The target is a RidA family protein from Jiangella, with this sequence: MRCAVPNGPPTKTPTHPGRLTWNDAPPEGERGPTRHSEERPVIEYIEPDPDNPPPVPLSSAVRVGRLLFVSGQASTEPGKGIVADTFDGEFRRTIRNLEEILAAAGATLRDVVQVRAFLRDEASRERYNELYAQAFQPLYPARTTVGNHFSFIQVEIDCVAVLPDGEDPTA

The starting design was an 83-residue minibinder: MKIKLSPEEVKELAKELYEAYDEGEATPEELAEYIEENFDIETAFALYREMFEIAQAEGVEELEEILLEFMNDFAAENEPYAQ

A model of the two together, with the target as the first chain:
Amino acid sequence: MRCAVPNGPPTKTPTHPGRLTWNDAPPEGERGPTRHSEERPVIEYIEPDPDNPPPVPLSSAVRVGRLLFVSGQASTEPGKGIVADTFDGEFRRTIRNLEEILAAAGATLRDVVQVRAFLRDEASRERYNELYAQAFQPLYPARTTVGNHFSFIQVEIDCVAVLPDGEDPTA
Amino acid sequence: MKIKLSPEEVKELAKELYEAYDEGEATPEELAEYIEENFDIETAFALYREMFEIAQAEGVEELEEILLEFMNDFAAENEPYAQ
């Protein structure tokens, strides 16, 4: 039921004179520029909970047309901040946070096409792969995984998703 | 004023602190006081994390639970951007 996407009439009313065929299209030189109504895709800033926005200067996700860019997530809880845990616990909380943001945009992990992960400890890579395979299921997104120094968290993950067809009915 | 340790120094000291607990020479609360009084925020948290991982590897569940509680209390007090 998330309604972060404005809902105008779902389709442009075709100006379809009923009697005209594609051969009656106006001369290209005389149509106003199509402008390609989509020359600038709709940009939407998404927060799963607008009353509890991120405490740092970022958006939880940004939608550009059908593309959804999700900011890096970690083991946090709303209003509480970091929740330290085992690696497994932090991974699972991170995934739940990604899922919540994706759901706010009408998407799921199945819509994710690219993942970047940052691991505090390279020794966690094997366990990360096991948990990752459980979360994403084949077919897997494109991905990059690197080591990174973190003060408090063990894993951070961002992603890009492609929204289902017709998700952007207005512009 | 507060000390910053390298990652290797953190691992070495965390092992010593765990052994002090394991040998009955210090309580978890005494170790927490030592850690928080002497080290910067980043090092203190890293010491807790390393001790937690040692306790996990050794199967010392009581210490695991206590250290996890200490880590969460410490993060809540010291990570203003996590909220």

The site consisted mostly of target loops, with hydrophobic I82 and F152, a stretch from A84 to T86, and charged residues including E90 and R120. The binder met it with helices 3 and 4 and its C-terminal loop. All structures and outcomes here came from computation, and none was measured. Each design made substitutions in the best binder so far, called the parent.

The first design, F45E, replaced a helix 3 phenylalanine that rested against target F152. The binder's predicted grip loosened sharply. The glutamate still touched F152 and added a hydrogen bond to target S151, but that probably could not pay for putting a charge against an aromatic ring.

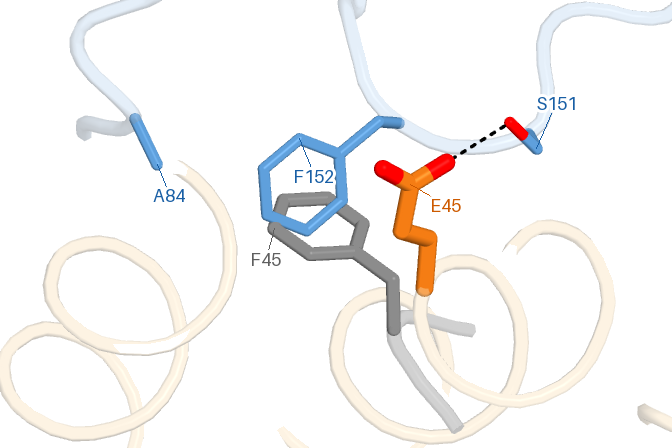
F45E with target A84, S151 and F152, showing the old side chain in gray, the new in orange and target residues in blue. In every panel, a dashed line is a polar contact in that particular model; some don't hold up in repeat predictions, and the text doesn't count them.

E53K reversed the charge of a helix 3 glutamate that only grazed target R120 and Q154. The model estimated that it diminished binding. The lysine formed a salt bridge with target D121, but a positive charge may be unwelcome so near R120.

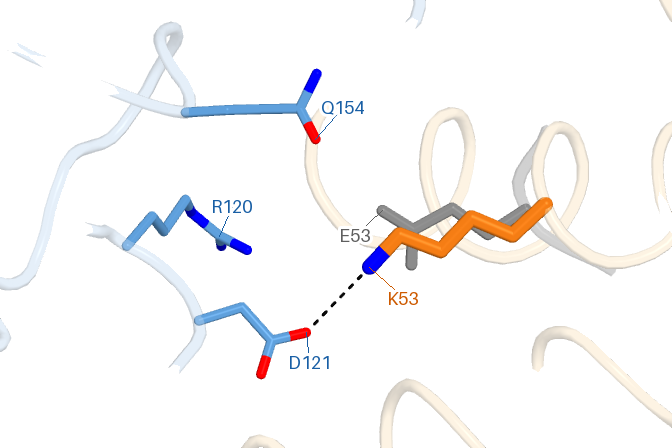
E53K with target R120, D121 and Q154.

E79K reversed a charge in the C-terminal loop, where the glutamate lay against target I82 and F152. It was predicted to strengthen binding, and this design became the parent. The lysine made no lasting contact, while binder P80 settled against I82 and binder E50 paired with target R120. Removing an acid from the hydrophobic patch may have been what helped.

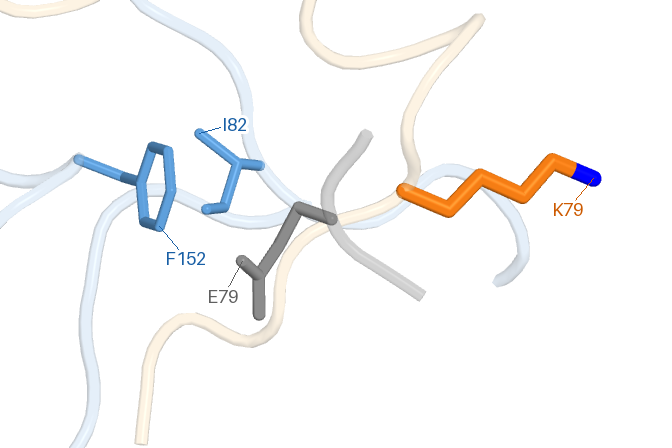
E79K with target I82 and F152.

R49K changed a helix 3 arginine that hydrogen-bonded to the target's D85 backbone, formed a salt bridge with E90 and touched R120 and Q154. Computed affinity fell far below the parent's, and the binder could not be placed reliably. Lysine keeps the charge, so arginine's reach and its several hydrogen-bond donors probably mattered.

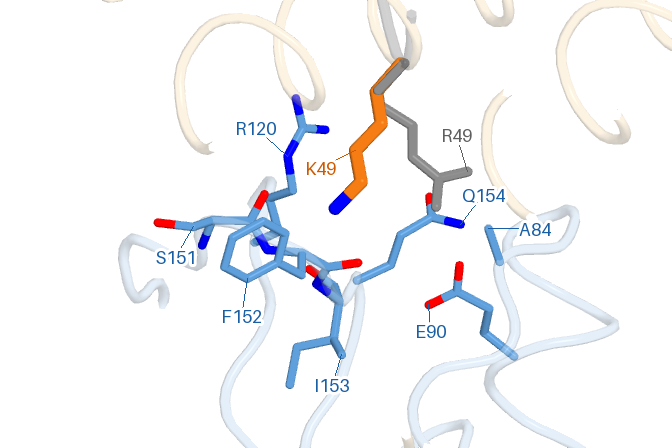
R49K laid onto the parent's pose, with target residues including E90, R120 and Q154.

The next design combined F52N, E53Q, N72Y and Y81P. In the parent, F52 brushed target T86, E53 paired with target R120, N72 hydrogen-bonded to the target's A84 backbone, and Y81 lay on target P55 and V56. Predicted engagement was greatly reduced. No dependable binding arrangement emerged, and the loss cannot be assigned to any one substitution.

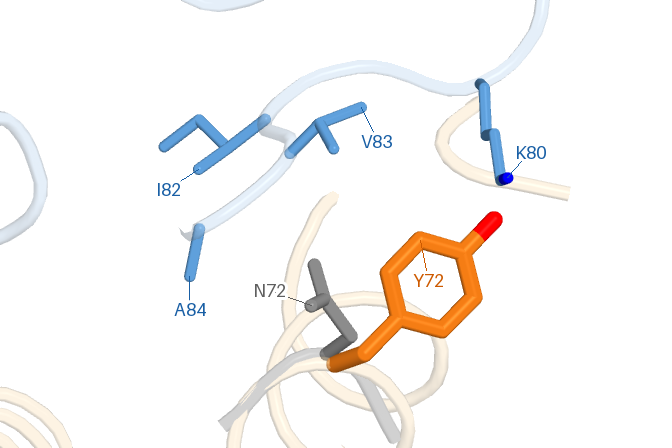
N72Y laid onto the parent's pose, with target K80, I82, V83 and A84.

L68V shortened a helix 4 leucine that sat against target A84 and D85. This design was expected to bind much more loosely. Valine only skimmed those residues, suggesting that it was too short to fill the gap.

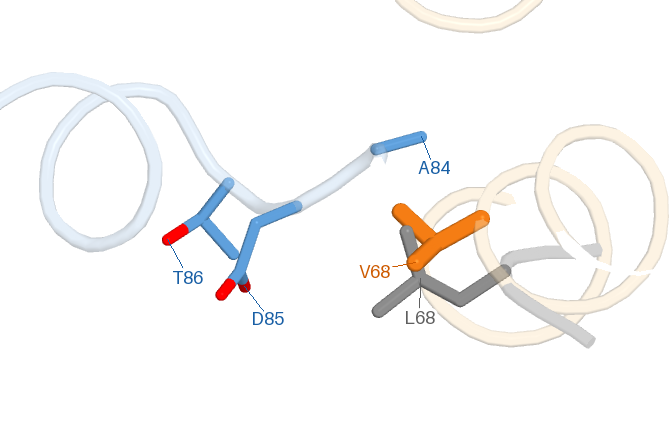
L68V with target A84, D85 and T86.

I41V, E50S, E53Q and L68I came together. Binder I41 had touched target F152, both glutamates had formed salt bridges with target R120, and L68 had met target A84 and D85. The modelled grip loosened. Hydrogen bonds replaced both salt bridges, V41 hardly reached F152, and I68 lay on target D85 and T86. Losing the charge pairs is a plausible cause, though it was not isolated.

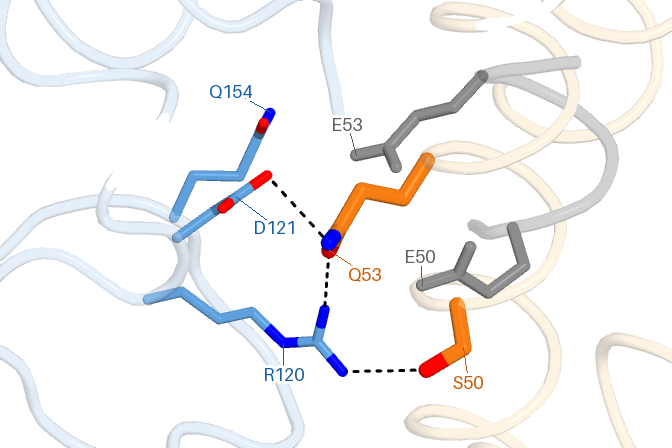
E53Q and E50S with target R120, D121 and Q154.

N72E replaced the helix 4 asparagine that hydrogen-bonded to the backbone of target A84. The model estimated a large loss of binding and could not settle on a placement. Asparagine can donate a hydrogen bond, whereas glutamate is longer and normally only accepts, which may explain the result.

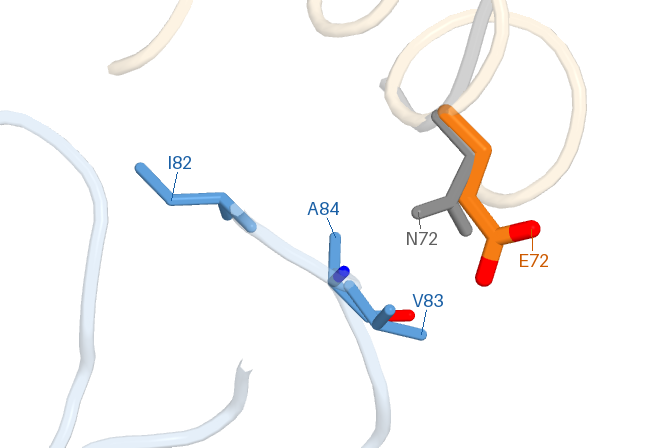
N72E laid onto the parent's pose, with target I82, V83 and A84.

P80I changed the binder's loop proline, which touched target I82 and F152. It was predicted to strengthen binding and was carried forward. Isoleucine kept both contacts and added a backbone-to-backbone hydrogen bond with I82, while binder F45 and A75 also closed onto I82. Proline has a constrained backbone with no NH, so replacing it probably let the two loops pair.

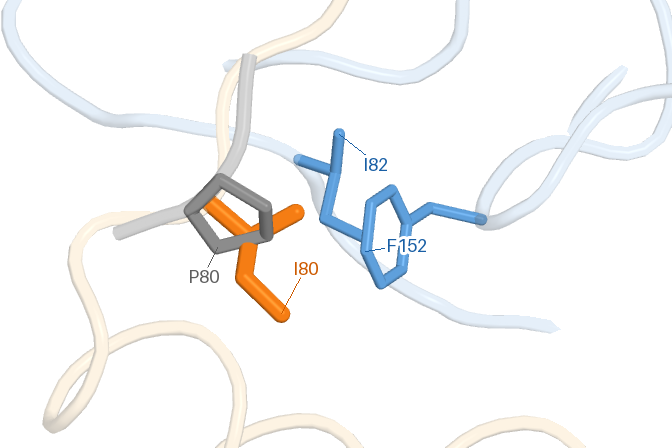
P80I with target I82 and F152.

E53D shortened the helix 3 acid paired with target R120. Computed affinity roughly matched that of the parent, which was retained. Aspartate preserved the salt bridge, suggesting that charge mattered more than length here.

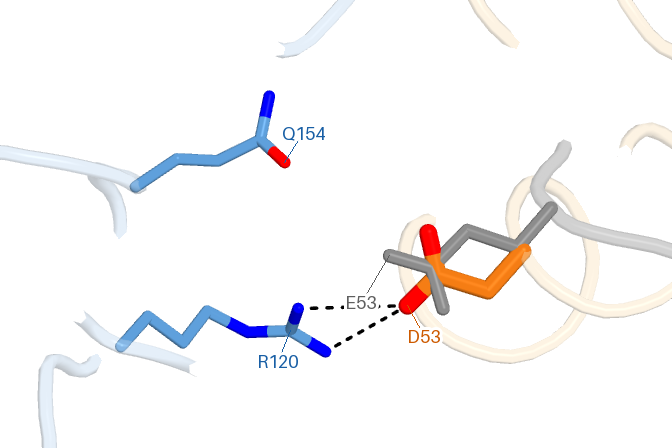
E53D with target R120 and Q154.

F45M replaced the helix 3 ring that now touched both target I82 and F152. Predicted engagement was reduced. Methionine held on to F152 but lost I82, and a flexible chain probably covered this surface less well than a broad ring.

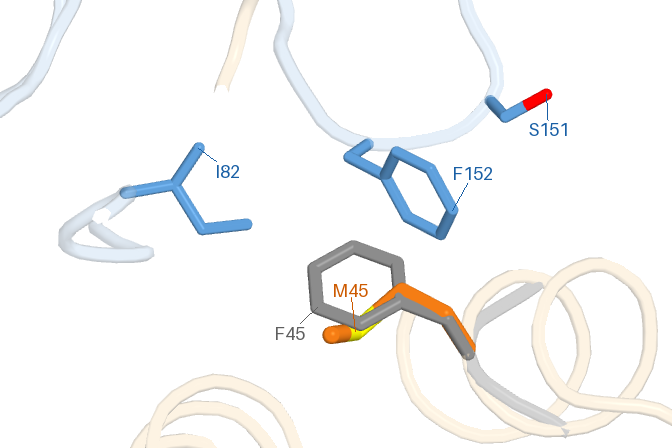
F45M with target I82, S151 and F152, the parent laid onto the new pose.

F45L, L68Y, A75V and Y81H were tried together. Binder F45 had touched target I82 and F152, L68 had met D85, A75 had met I82, and Y81 had lain along target P55, K80 and G81. The design was expected to bind far more loosely. L45 lost I82, H81 kept only P55, and binder I80 lost its backbone hydrogen bond, although Y68 and V75 kept their partners. Any of these losses could have contributed.

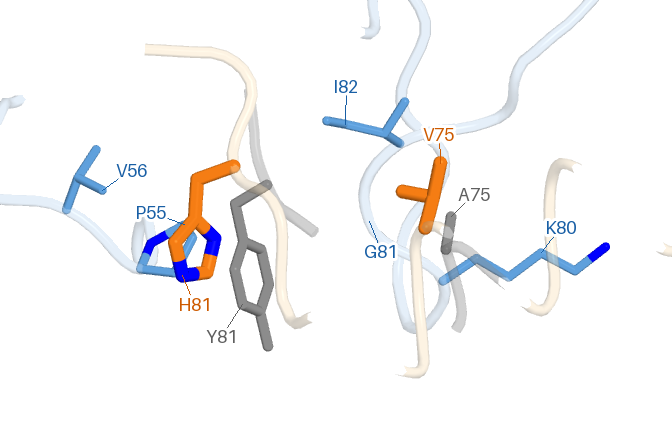
Y81H and A75V with target P55, V56, K80, G81 and I82.

E42N, F52E, L68Q and M71I altered both contact helices. The old residues had touched, respectively, target S151 and F152, T86, D85, and A84. The predicted grip slackened greatly, leaving no trustworthy placement. Making two hydrophobic contacts polar may have hurt, but the individual effects are unknown.

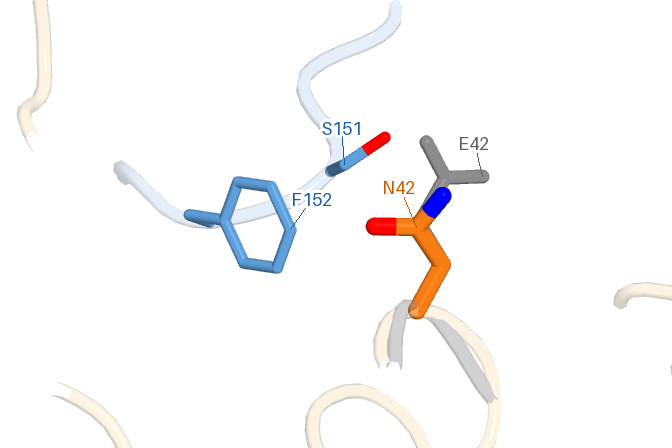
E42N laid onto the parent's pose, with target S151 and F152.

I80M changed the loop isoleucine that touched target I82 and F152 and paired with the I82 backbone. The model estimated that it diminished binding. Methionine kept all of those interactions, so the contacts offer little explanation, though its greater flexibility may carry a cost.

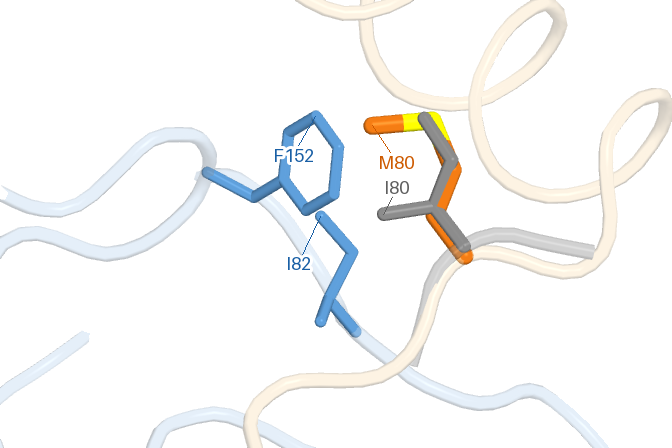
I80M with target I82 and F152.

L68N put a small amide in place of the helix 4 leucine resting on target D85. Computed affinity dropped far below the parent's. The asparagine hydrogen-bonded to the target backbone at I82 and A84, but the binder shifted, and its I41 and E42 came away from target F152. The new bonds seem to have come at the expense of packing elsewhere.

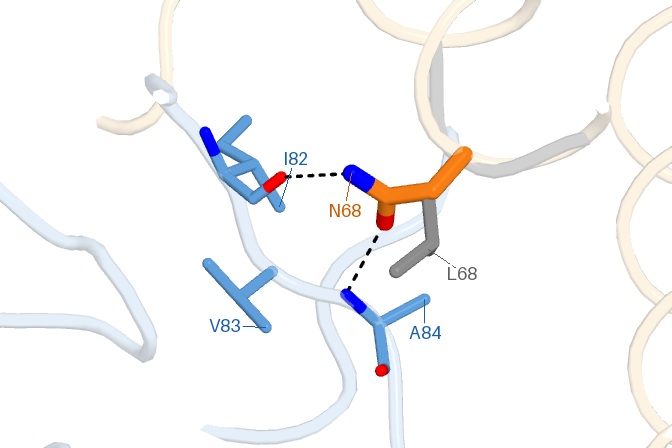
L68N with target I82, V83 and A84, the parent laid onto the new pose.

Another design combined I3K, I41Q, E53D and I80L. Binder I3 had no stable partner, I41 touched target F152, E53 paired with target R120, and I80 met target I82 and F152. Predicted engagement was comparable to the parent's, and the parent stayed. K3 remained out of contact and Q41 only grazed F152, while D53 and L80 preserved the old interactions, which may be why little changed.

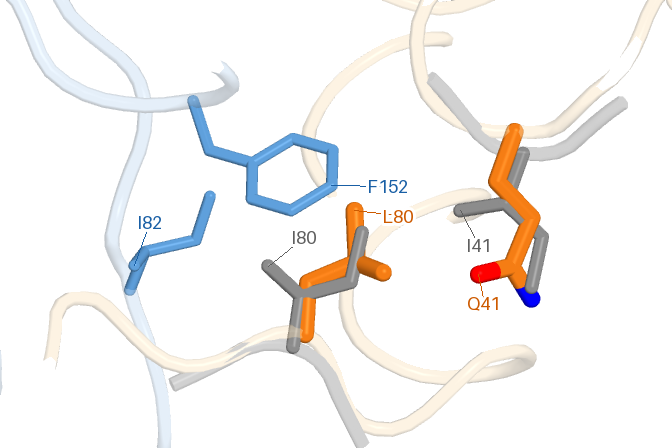
I80L and I41Q with target I82 and F152.

I41V and Q56E on helix 3 were joined by L68I and A75L on helix 4. Binder I41 had touched target F152, Q56 had brushed T86, L68 had met D85, and A75 had met I82. This design was expected to bind more tightly and became the parent. L75 reached both I82 and F152, the other substituted positions kept their partners, and binder Y81 gained a backbone hydrogen bond with target I82. The larger leucine may have filled the patch better, but it was never tested alone.

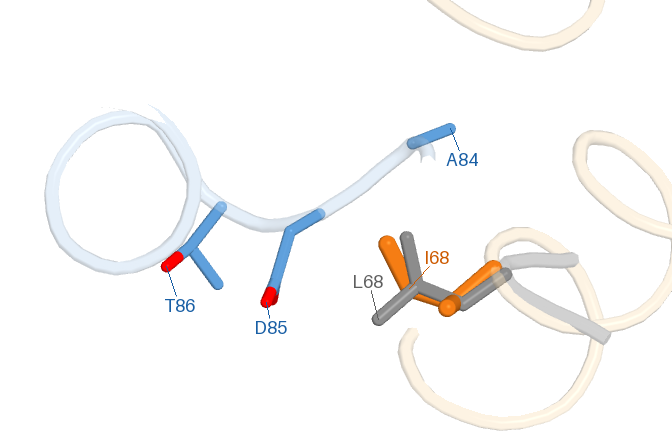
L68I with target A84, D85 and T86.

E53D was then tried in this parent, where the glutamate paired with target R120 and sat near the similarly charged D121. The predicted grip stayed about the same, and the substitution was not kept. Aspartate had both the same salt bridge and the same acidic neighbour, so the balance probably changed little.

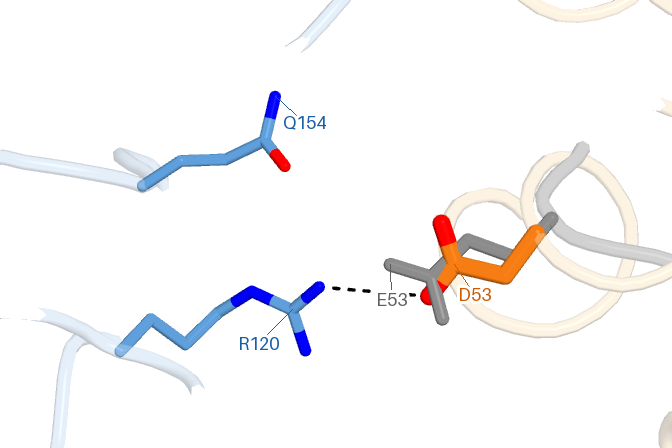
E53D with target R120 and Q154.

The best design carried I41V, Q56E, L68I, A75L, E79K and P80I, and was predicted to bind far better than the start. Its sequence was: MKIKLSPEEVKELAKELYEAYDEGEATPEELAEYIEENFDVETAFALYREMFEIAEAEGVEELEEILIEFMNDFLAENKIYAQ

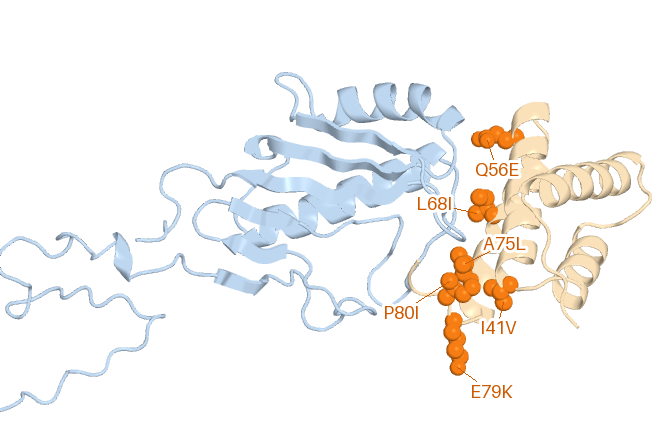
The final complex, with the target in pale blue, the binder in pale orange and side chains that differ from the start as orange spheres.

The predictions favor covering target I82 and F152 with hydrophobic side chains. On the binder, that means phenylalanine at 45, isoleucine or perhaps leucine at 80, and possibly leucine at 75, with a loop able to pair with the target's I82 backbone. They also favor keeping binder R49 for target E90 and the D85 backbone, binder N72 for the target's A84 backbone, leucine or isoleucine at 68 against D85, and either acid at 53 facing target R120.

They argue against glutamate at binder positions 45, 72 and 79, lysine at 49 or 53, methionine at 45 or 80, and valine or asparagine at 68. On this surface, a new side-chain hydrogen bond was a poor predicted trade for a well-fitted hydrophobic contact.